Engineer: The target is a haloacid dehalogenase from Paenibacillaceae, possibly just one domain of it, and the binder is a nanobody, numbered sequentially along its chain.

Target sequence: MFKKTQLVLDLAGVLVSNLSPLFWRQIAELAGNISCEQLKERFKAELREDFWSGRMAEEEFWVWLVRICPNLDMEAARKLLNNNLIALPAIEHLAKWSKYANIHLLSNHRVEWLRPLLSSIKPHIQSCTISSEVGFCKPDIRIYEIVSSHINSRNPILFVDDQAKNFPPATKLGWSTLQADSLGNWIEEVNKIINGINNN

Starting nanobody: EVQLVESGGGLVQTGGSLRLSCTASGSISNFYFMGWYRQVPGTQYELVAGIFGDDYIYYEDSVKGRFTISRDNAKNTLYLQMNSLKPEDTGMYYCAGDYRGLLLKSWGQGTQVTVSS

Folding the sequences together gives this model.
Amino acid sequence: MFKKTQLVLDLAGVLVSNLSPLFWRQIAELAGNISCEQLKERFKAELREDFWSGRMAEEEFWVWLVRICPNLDMEAARKLLNNNLIALPAIEHLAKWSKYANIHLLSNHRVEWLRPLLSSIKPHIQSCTISSEVGFCKPDIRIYEIVSSHINSRNPILFVDDQAKNFPPATKLGWSTLQADSLGNWIEEVNKIINGINNN
Amino acid sequence: EVQLVESGGGLVQTGGSLRLSCTASGSISNFYFMGWYRQVPGTQYELVAGIFGDDYIYYEDSVKGRFTISRDNAKNTLYLQMNSLKPEDTGMYYCAGDYRGLLLKSWGQGTQVTVSS
């Protein structure tokens, strides 16, 4: 009996560009009153965990940003956000991969910010687990357990993420792991694994 | 396929030390992950220590400061130095890893560690 490969993919740094540092740099330039480093440190200290877990509503982020950057053009800031969520090369492989694997998304992100991308790739995706919807962030094992609930326990799982700190909980659950390098070599490894060159 | 073979287990008294070795049939540099699991009979496998990617090292809380994971590319071997051993460290220890080009995690046969009071 053939067991179909389950491919669990991160979004930021894997399928879509990371917001940091460029988004924060652009906001700081537009605001004029705060440096990129100060803005990133304030976000990290004041919002980051609550924001990515979804305990904080999206609009509270924009309220916080205006408070810190009082002269910031909010329409321009929202446009900068959207312009910094850029599809990465792996996006073009999803259609091919979905023929040989079930694809699941696992991300520490805002679902509101990902919705246009998610809509465009939805035909290739079996399940989507986003921290802001489920209340847990990687590397909390609970978000991995949610992904597992969408997968038959007998099927092999390959988890791709650009941050090694996210691998131990996956490894504890028996998932195989592959780090997404910035040069994109990981894409060819995925191609080898799921196209059956070494899998039967 | 890559094979993993563990050695170095045995019986030791509380407070003692053991060094586990895991030799790979393929180049150890081709592992995206290598690590040590342990199992007490009737329990789930527990990840004890692991090396992910180039040099991200993970330790389970109960072994931090007592165990050290390392690898020697020239000898194609992964090590687990276990110091200040406790009876609760007793179990079968398995070497495992994610090898380039393979979907399934590679596992060794295990080596027994028994810590007497």
């Amino acid at each position: 009996m053939f067991k179909k490969t389950q491919l669990v993919l991160d979004l930021a740094g894997v399928l879509v560009s990371n917001l940091s540092p460029l988004f924060w740099r652009q906001i700081a330039e537009l605001a004029g009153n705060i440096s990129c480093e100060q803005l990133k440190e304030r976000f990290k200290a004041e919002l980051r965990e609550d924001f990515w877990s979804g305990r904080m509503a999206e609009e509270e982020f924009w309220v916080w940003l205006v408070r810190i950057c009082p002269n910031l053009d909010m329409e321009a800031a929202r446009k900068l956000l959207n312009n910094n969520l850029i599809a990465l090369p792996a996006i073009e492989h999803l259609a091919k991969w979905s023929k040989y694997a079930n694809i699941h998304l696992l991300s520490n992100h805002r679902v509101e910010w990902l919705r246009p991308l998610l809509s465009s790739i939805k035909p290739h995706i079996q399940s989507c687990t986003i921290s802001s919807e489920v209340g847990f962030c990687k590397p909390d094992i609970r978000i991995y357990e949610i992904v597992s609930s969408h997968i038959n326990s007998r099927n092999p799982i390959l988890f791709v993420d650009d941050q090694a700190k996210n691998f131990p909980p996956a490894t504890k659950l028996g998932w195989s792991t592959l780090q997404a390098d910035s040069l994109g070599n990981w894409i060819e490894e995925v191609n080898k694994i799921i196209n059956g060159i070494n899998n039967n | 396929e890559v094979q993993l073979v563990e050695s170095g287990g045995g019986l030791v008294q509380t407070g003692g030390s053991l060094r586990l070795s895991c030799t790979a049939s393929g180049s150890i540099s081709n592992f995206y992950f290598m690590g040590w699991y342990r199992q007490v009979p009737g329990t789930q496998y527990e990840l004890v220590a692991g090396i992910f990617g180039d040099d991200y090292i993970y330790y389970e809380d109960s072994v931090k400061g007592r165990f050290t994971i390392s690898r020697d590319n020239a000898k194609n071997t992964l090590y687990l130095q276990m110091n200040s051993l406790k009876p609760e460290d007793t179990g079968m220890y398995y070497c495992a890893g994610d090898y380039r080009g393979l979907l399934l995690k590679s596992w060794g046969q295990g080596t027994q560690v028994t810590v007497s009071s």

Where is the site?

Analyst: It spans the target's helix around Pro168 and Thr171, the strand from Ser176 to Leu178, and the helix carrying Glu189 and Ile193. The binder's CDR2 covers the first helix, while CDR3 follows the strand and reaches the second. All structures and binding effects here are model predictions, not experimental findings.

Engineer: Evaluate the effect of F52I with L104V on affinity.

Analyst: Predicted affinity drops sharply. Phe52 in CDR2 rests against target Phe167, Pro168 and Thr171, and Leu104 in CDR3 against target Pro156. The mutant has no reliable pose. Smaller side chains may cover these surfaces poorly, but neither mutation can be singled out.

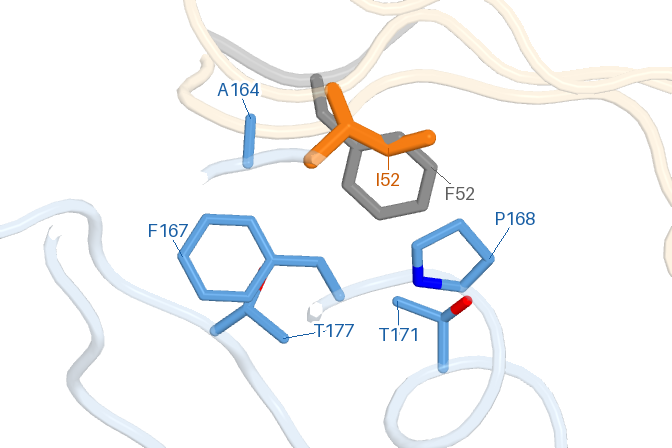
F52I near target Phe167, Pro168 and Thr171, with the old side chain gray, the new one orange and target residues blue. Dashes in these pictures mark polar contacts in a single prediction; the discussion ignores those that don't recur across predictions.

Engineer: Tell me whether G101D affects binding.

Analyst: It seems to: predicted binding weakens. Gly101 in CDR3 hydrogen-bonds through its backbone to target Glu189. Aspartate makes no lasting contact, and binder Asp98 loses its bonds to target Thr177. This spot may tolerate a side chain poorly.

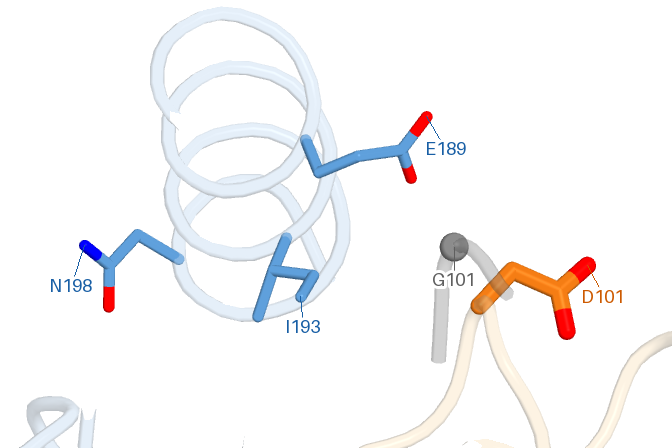
G101D near target Glu189 and Ile193.

Engineer: Is L103Y an improvement or a regression over the running best?

Analyst: A large predicted regression. Leu103 in CDR3 nestles among target Thr5, Pro156 and Ile193. Tyrosine keeps the backbone bond to target Ser176 but trades Thr5 for Ile197. Its ring may fit this mostly nonpolar patch less well.

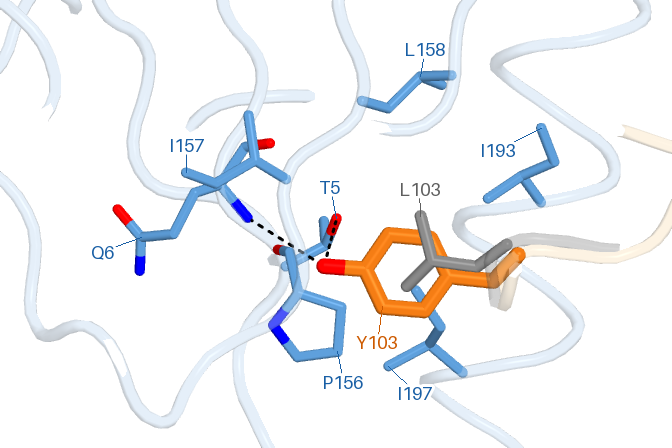
L103Y among target Thr5, Pro156, Ile193 and Ile197.

Engineer: Is the G101K mutant going to bind worse?

Analyst: Yes, much worse in the prediction. The backbone bond to target Glu189 goes, and lysine finds no stable partner. With both charges faring poorly, room or backbone shape seems the likelier problem.

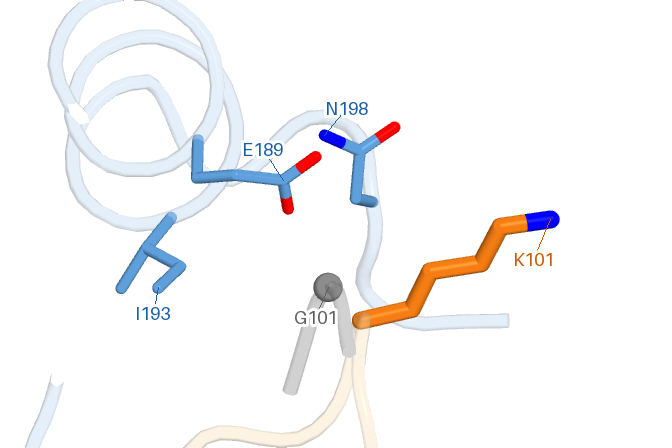
G101K near target Glu189 and Ile193.

Engineer: Determine whether binding rises after Y32W with F33L.

Analyst: No, predicted binding falls steeply. In CDR1, Tyr32 lies against target Leu178 and hydrogen-bonds to Glu189, while Phe33 covers target Thr171. The mutations remove a hydroxyl and a ring, and no dependable pose emerges. Either could be responsible.

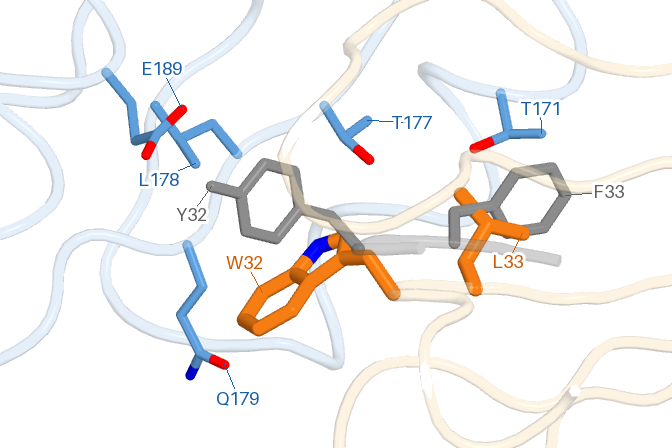
Y32W and F33L near target Thr171, Leu178 and Glu189.

Engineer: What effect does Y56V have on affinity?

Analyst: Computed affinity decreases greatly. Tyr56 in CDR2 spreads over target Ala164, Lys165 and Pro168. Valine is much shorter, but its mutant has no trustworthy pose from which to read a cause.

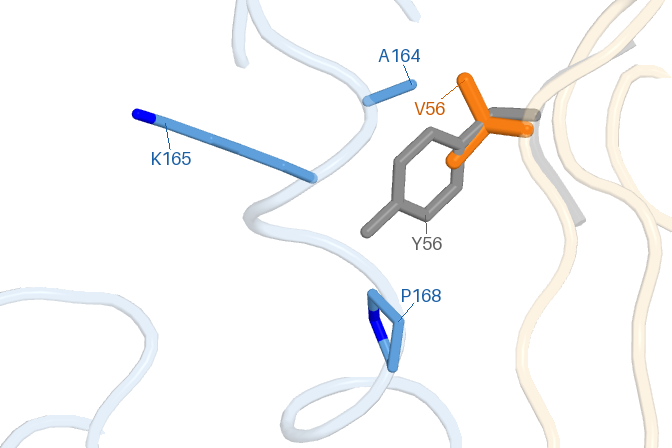
Y56V near target Ala164, Lys165 and Pro168.

Engineer: Does Y56L with L103F affect binding?

Analyst: It seems to: modelled binding weakens greatly. The binder docks differently, with Leu56 holding no lasting contact. Phe103 meets target Glu189 and Ile193, giving up Thr5, Pro156 and Ser176. The two mutations' effects can't be separated.

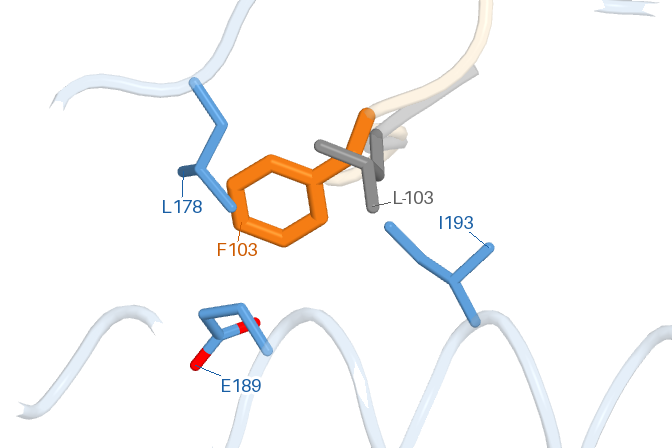
L103F near target Leu178, Glu189 and Ile193.

Engineer: Is L102T with L103Y an improvement or a regression?

Analyst: A predicted regression. CDR3 position 102 only grazes target Ile193 with either side chain. Tyr103 hydrogen-bonds to target Thr5 and adds Leu158 and Ile197 to its neighbors. Threonine seems to soften the penalty of L103Y alone, but the extra contacts don't make this a better design.

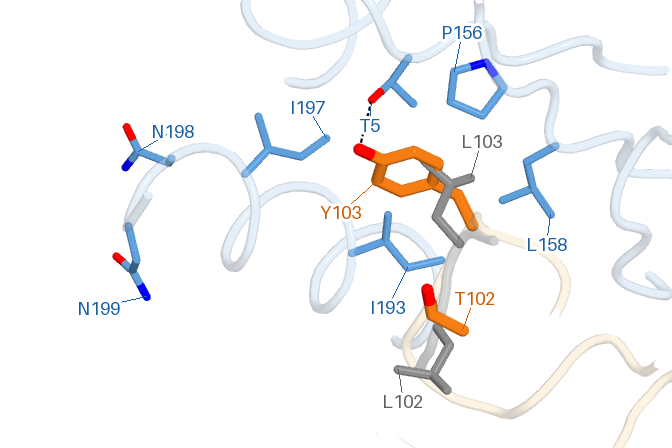
L102T and L103Y near target Thr5, Leu158, Ile193 and Ile197.

Engineer: Is the R100K mutant going to bind worse?

Analyst: No, it is predicted to bind better, and becomes the running best. Arg100 in CDR3 forms a salt bridge with target Glu189, which lysine merely brushes. Binder Leu103 gains contact with target Leu158, so the loop may settle better, though that is uncertain.

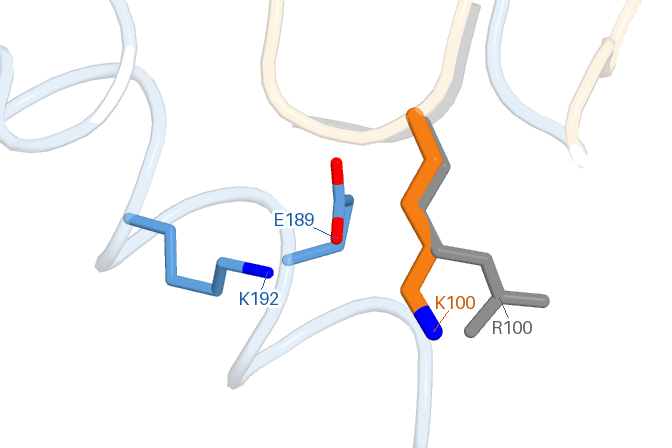
R100K near target Glu189 and Lys192.

Engineer: Determine whether binding rises after Y32N with D98E.

Analyst: Yes, predicted binding rises, and both mutations carry forward. Asn32 keeps the hydrogen bond to target Glu189 but leaves Leu178. Glu98 in CDR3 keeps the bonds to target Thr177 and loses the one to Ser176. Binder Lys100 now leans on Glu189, while Tyr37, Leu47 and Leu104 shed contacts. Neither mutation alone can take the credit.

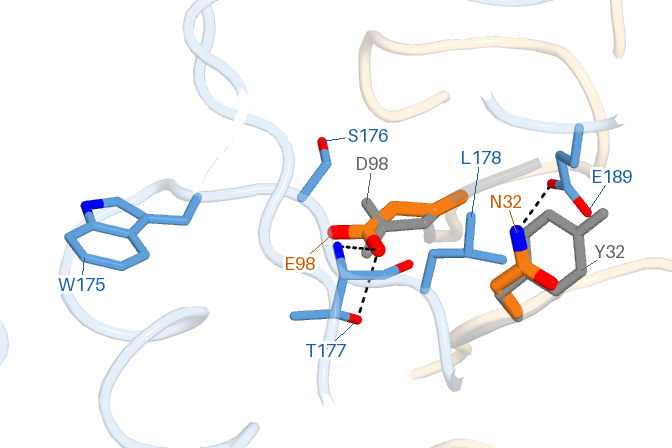
Y32N and D98E near target Ser176, Thr177 and Glu189.

Engineer: Evaluate the effect of L102G on affinity.

Analyst: Predicted affinity decreases sharply. Neither residue does more than skim the target, yet binder Asn32 loses its bond to target Glu189, and binder Glu98 swaps a Thr177 bond for one to Ser176. A second consecutive glycine may leave CDR3 too flexible.

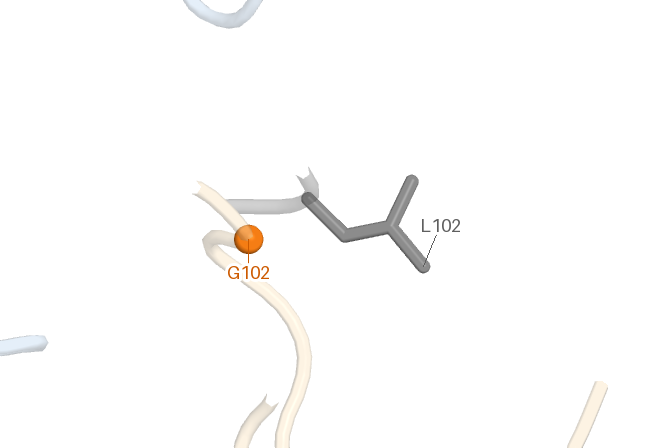
L102G in the binder.

Engineer: Tell me whether G101H affects binding.

Analyst: It seems to: computed binding weakens a great deal. Histidine hydrogen-bonds to target Glu189 and touches Lys192, but glycine's backbone bond goes, as does binder Asn32's bond to Glu189. Again, a side chain here appears to disturb its neighbors.

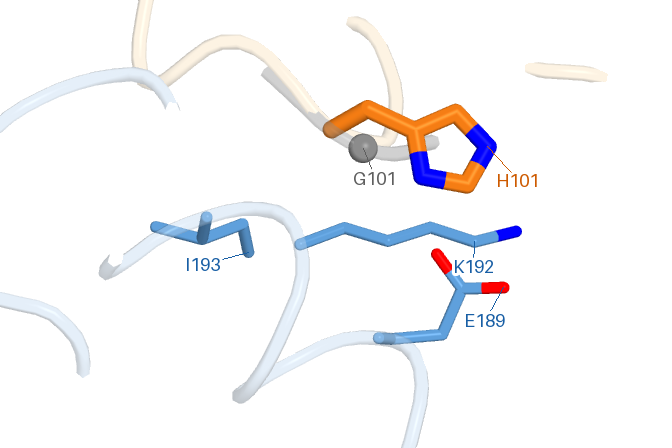
G101H near target Glu189, Lys192 and Ile193.

Engineer: Is Y56D an improvement or a regression over the running best?

Analyst: Neither; it is predicted to perform on par, and Tyr56 stays. Aspartate gives up target Ala164, Lys165 and Pro168, and the binder sits differently. The contacts don't explain the tie, which cautions against calling the ring essential.

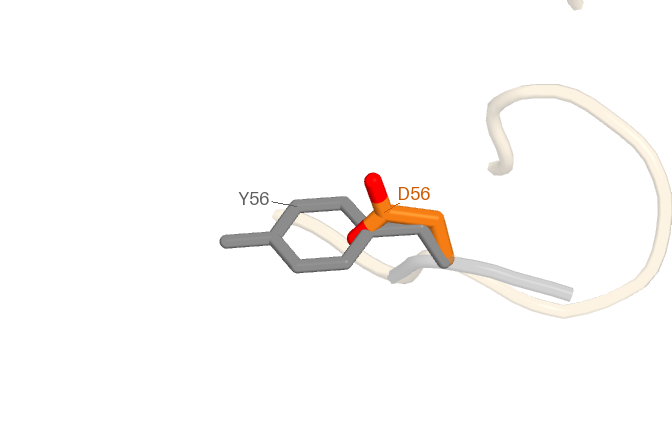
Y56D in the binder.

Engineer: Is the F52Y mutant going to bind worse?

Analyst: No, better in the prediction, making it the running best. The ring still lies on target Phe167 and Pro168, and there is now a hydrogen bond to Thr171. The added hydroxyl probably supplies a polar partner while preserving the nonpolar fit.

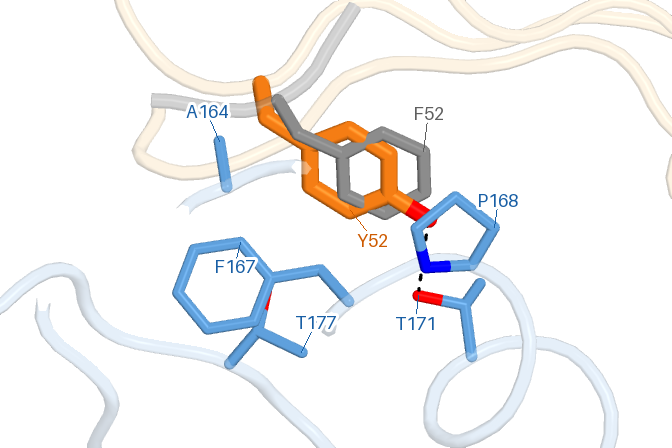
F52Y near target Phe167, Pro168 and Thr171.

Engineer: Determine whether binding rises after G101P.

Analyst: No, modelled binding falls steeply. Proline has no backbone NH to offer target Glu189 and touches Ile193 instead. The pose shifts, and binder Glu98 loses its bonds to target Thr177.

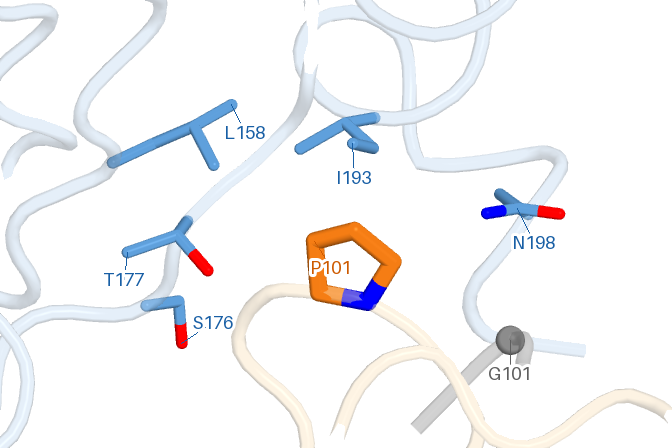
G101P near target Ser176, Thr177 and Ile193.

Engineer: What effect does N32K with F33L have on affinity?

Analyst: Predicted affinity decreases greatly. Asn32 makes only light contact in the running best, whereas Lys32 presses on target Thr177, and binder Glu98 loses its bonds there. Leu33 hardly reaches target Thr171, which phenylalanine covers. Either mutation could be to blame.

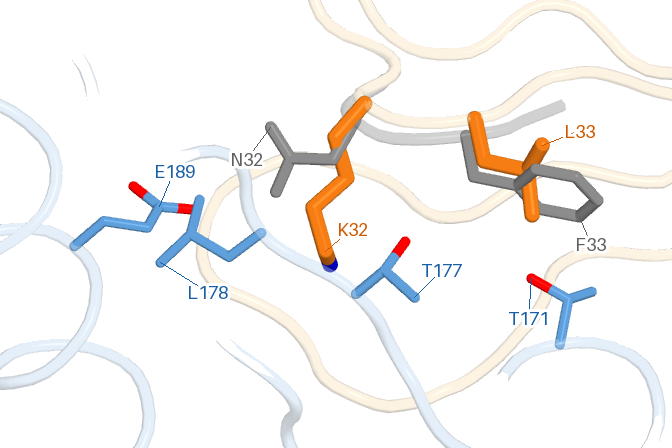
N32K and F33L near target Thr171, Thr177 and Glu189.

Engineer: Does L102F affect binding?

Analyst: It doesn't appear to, by prediction, so Leu102 stays. Phenylalanine, like leucine, just skims target Ile193, and it also brushes Asn200. The extra bulk apparently finds little to grip.

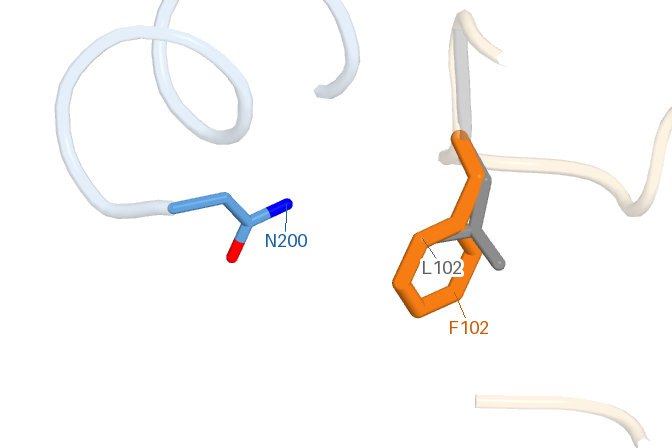
L102F near target Asn200.

Engineer: Is K100R an improvement or a regression?

Analyst: Neither; predicted binding is on par, and Lys100 stays. Both side chains rest against target Glu189, with no salt bridge. Lysine's earlier advantage thus seems to depend on the surrounding residues.

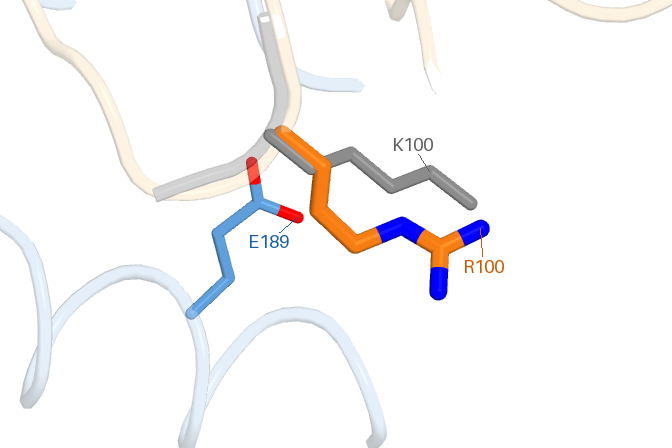
K100R beside target Glu189.

Engineer: Which design is best overall?

Analyst: The one carrying Y32N, F52Y, D98E and R100K. It is predicted to bind far better than the start, with a confidently modelled interface.

Final nanobody: EVQLVESGGGLVQTGGSLRLSCTASGSISNFNFMGWYRQVPGTQYELVAGIYGDDYIYYEDSVKGRFTISRDNAKNTLYLQMNSLKPEDTGMYYCAGEYKGLLLKSWGQGTQVTVSS

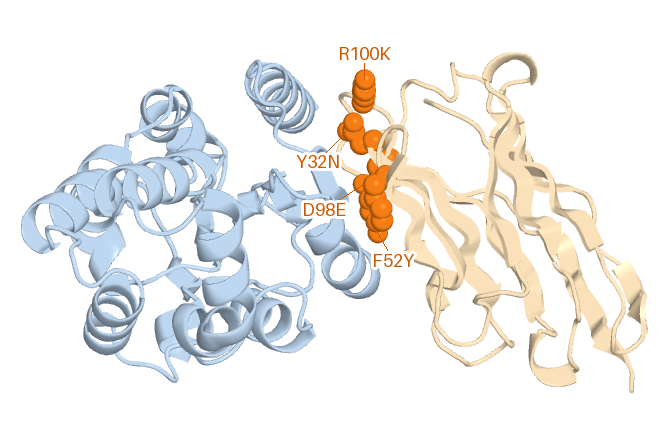
The final complex, target pale blue and binder pale orange, with side chains that differ from the start as orange spheres.

Engineer: What does this target want from a binder?

Analyst: Over the target's Pro168 helix, the predictions favor aromatic binder residues, especially Tyr52, which combines a ring with a hydrogen bond to target Thr171. Phe33, Tyr56 and Tyr58 add cover, and Tyr58 and Glu60 engage target Lys172.

In CDR3, they favor Glu98, introduced together with Asn32, bonding to target Thr177, and lysine or arginine at 100 beside target Glu189. Gly101 offers its backbone to that same glutamate. Leu103 fills the target patch of Pro156, Leu158, Ile193 and Ile197 while its backbone bonds to Ser176.

They disfavor every replacement tried for binder Gly101, glycine at 102, and rings at 103. Valine at 56 fares poorly, as do the mutants carrying Leu33, Ile52 or Leu56, though those three never appear alone.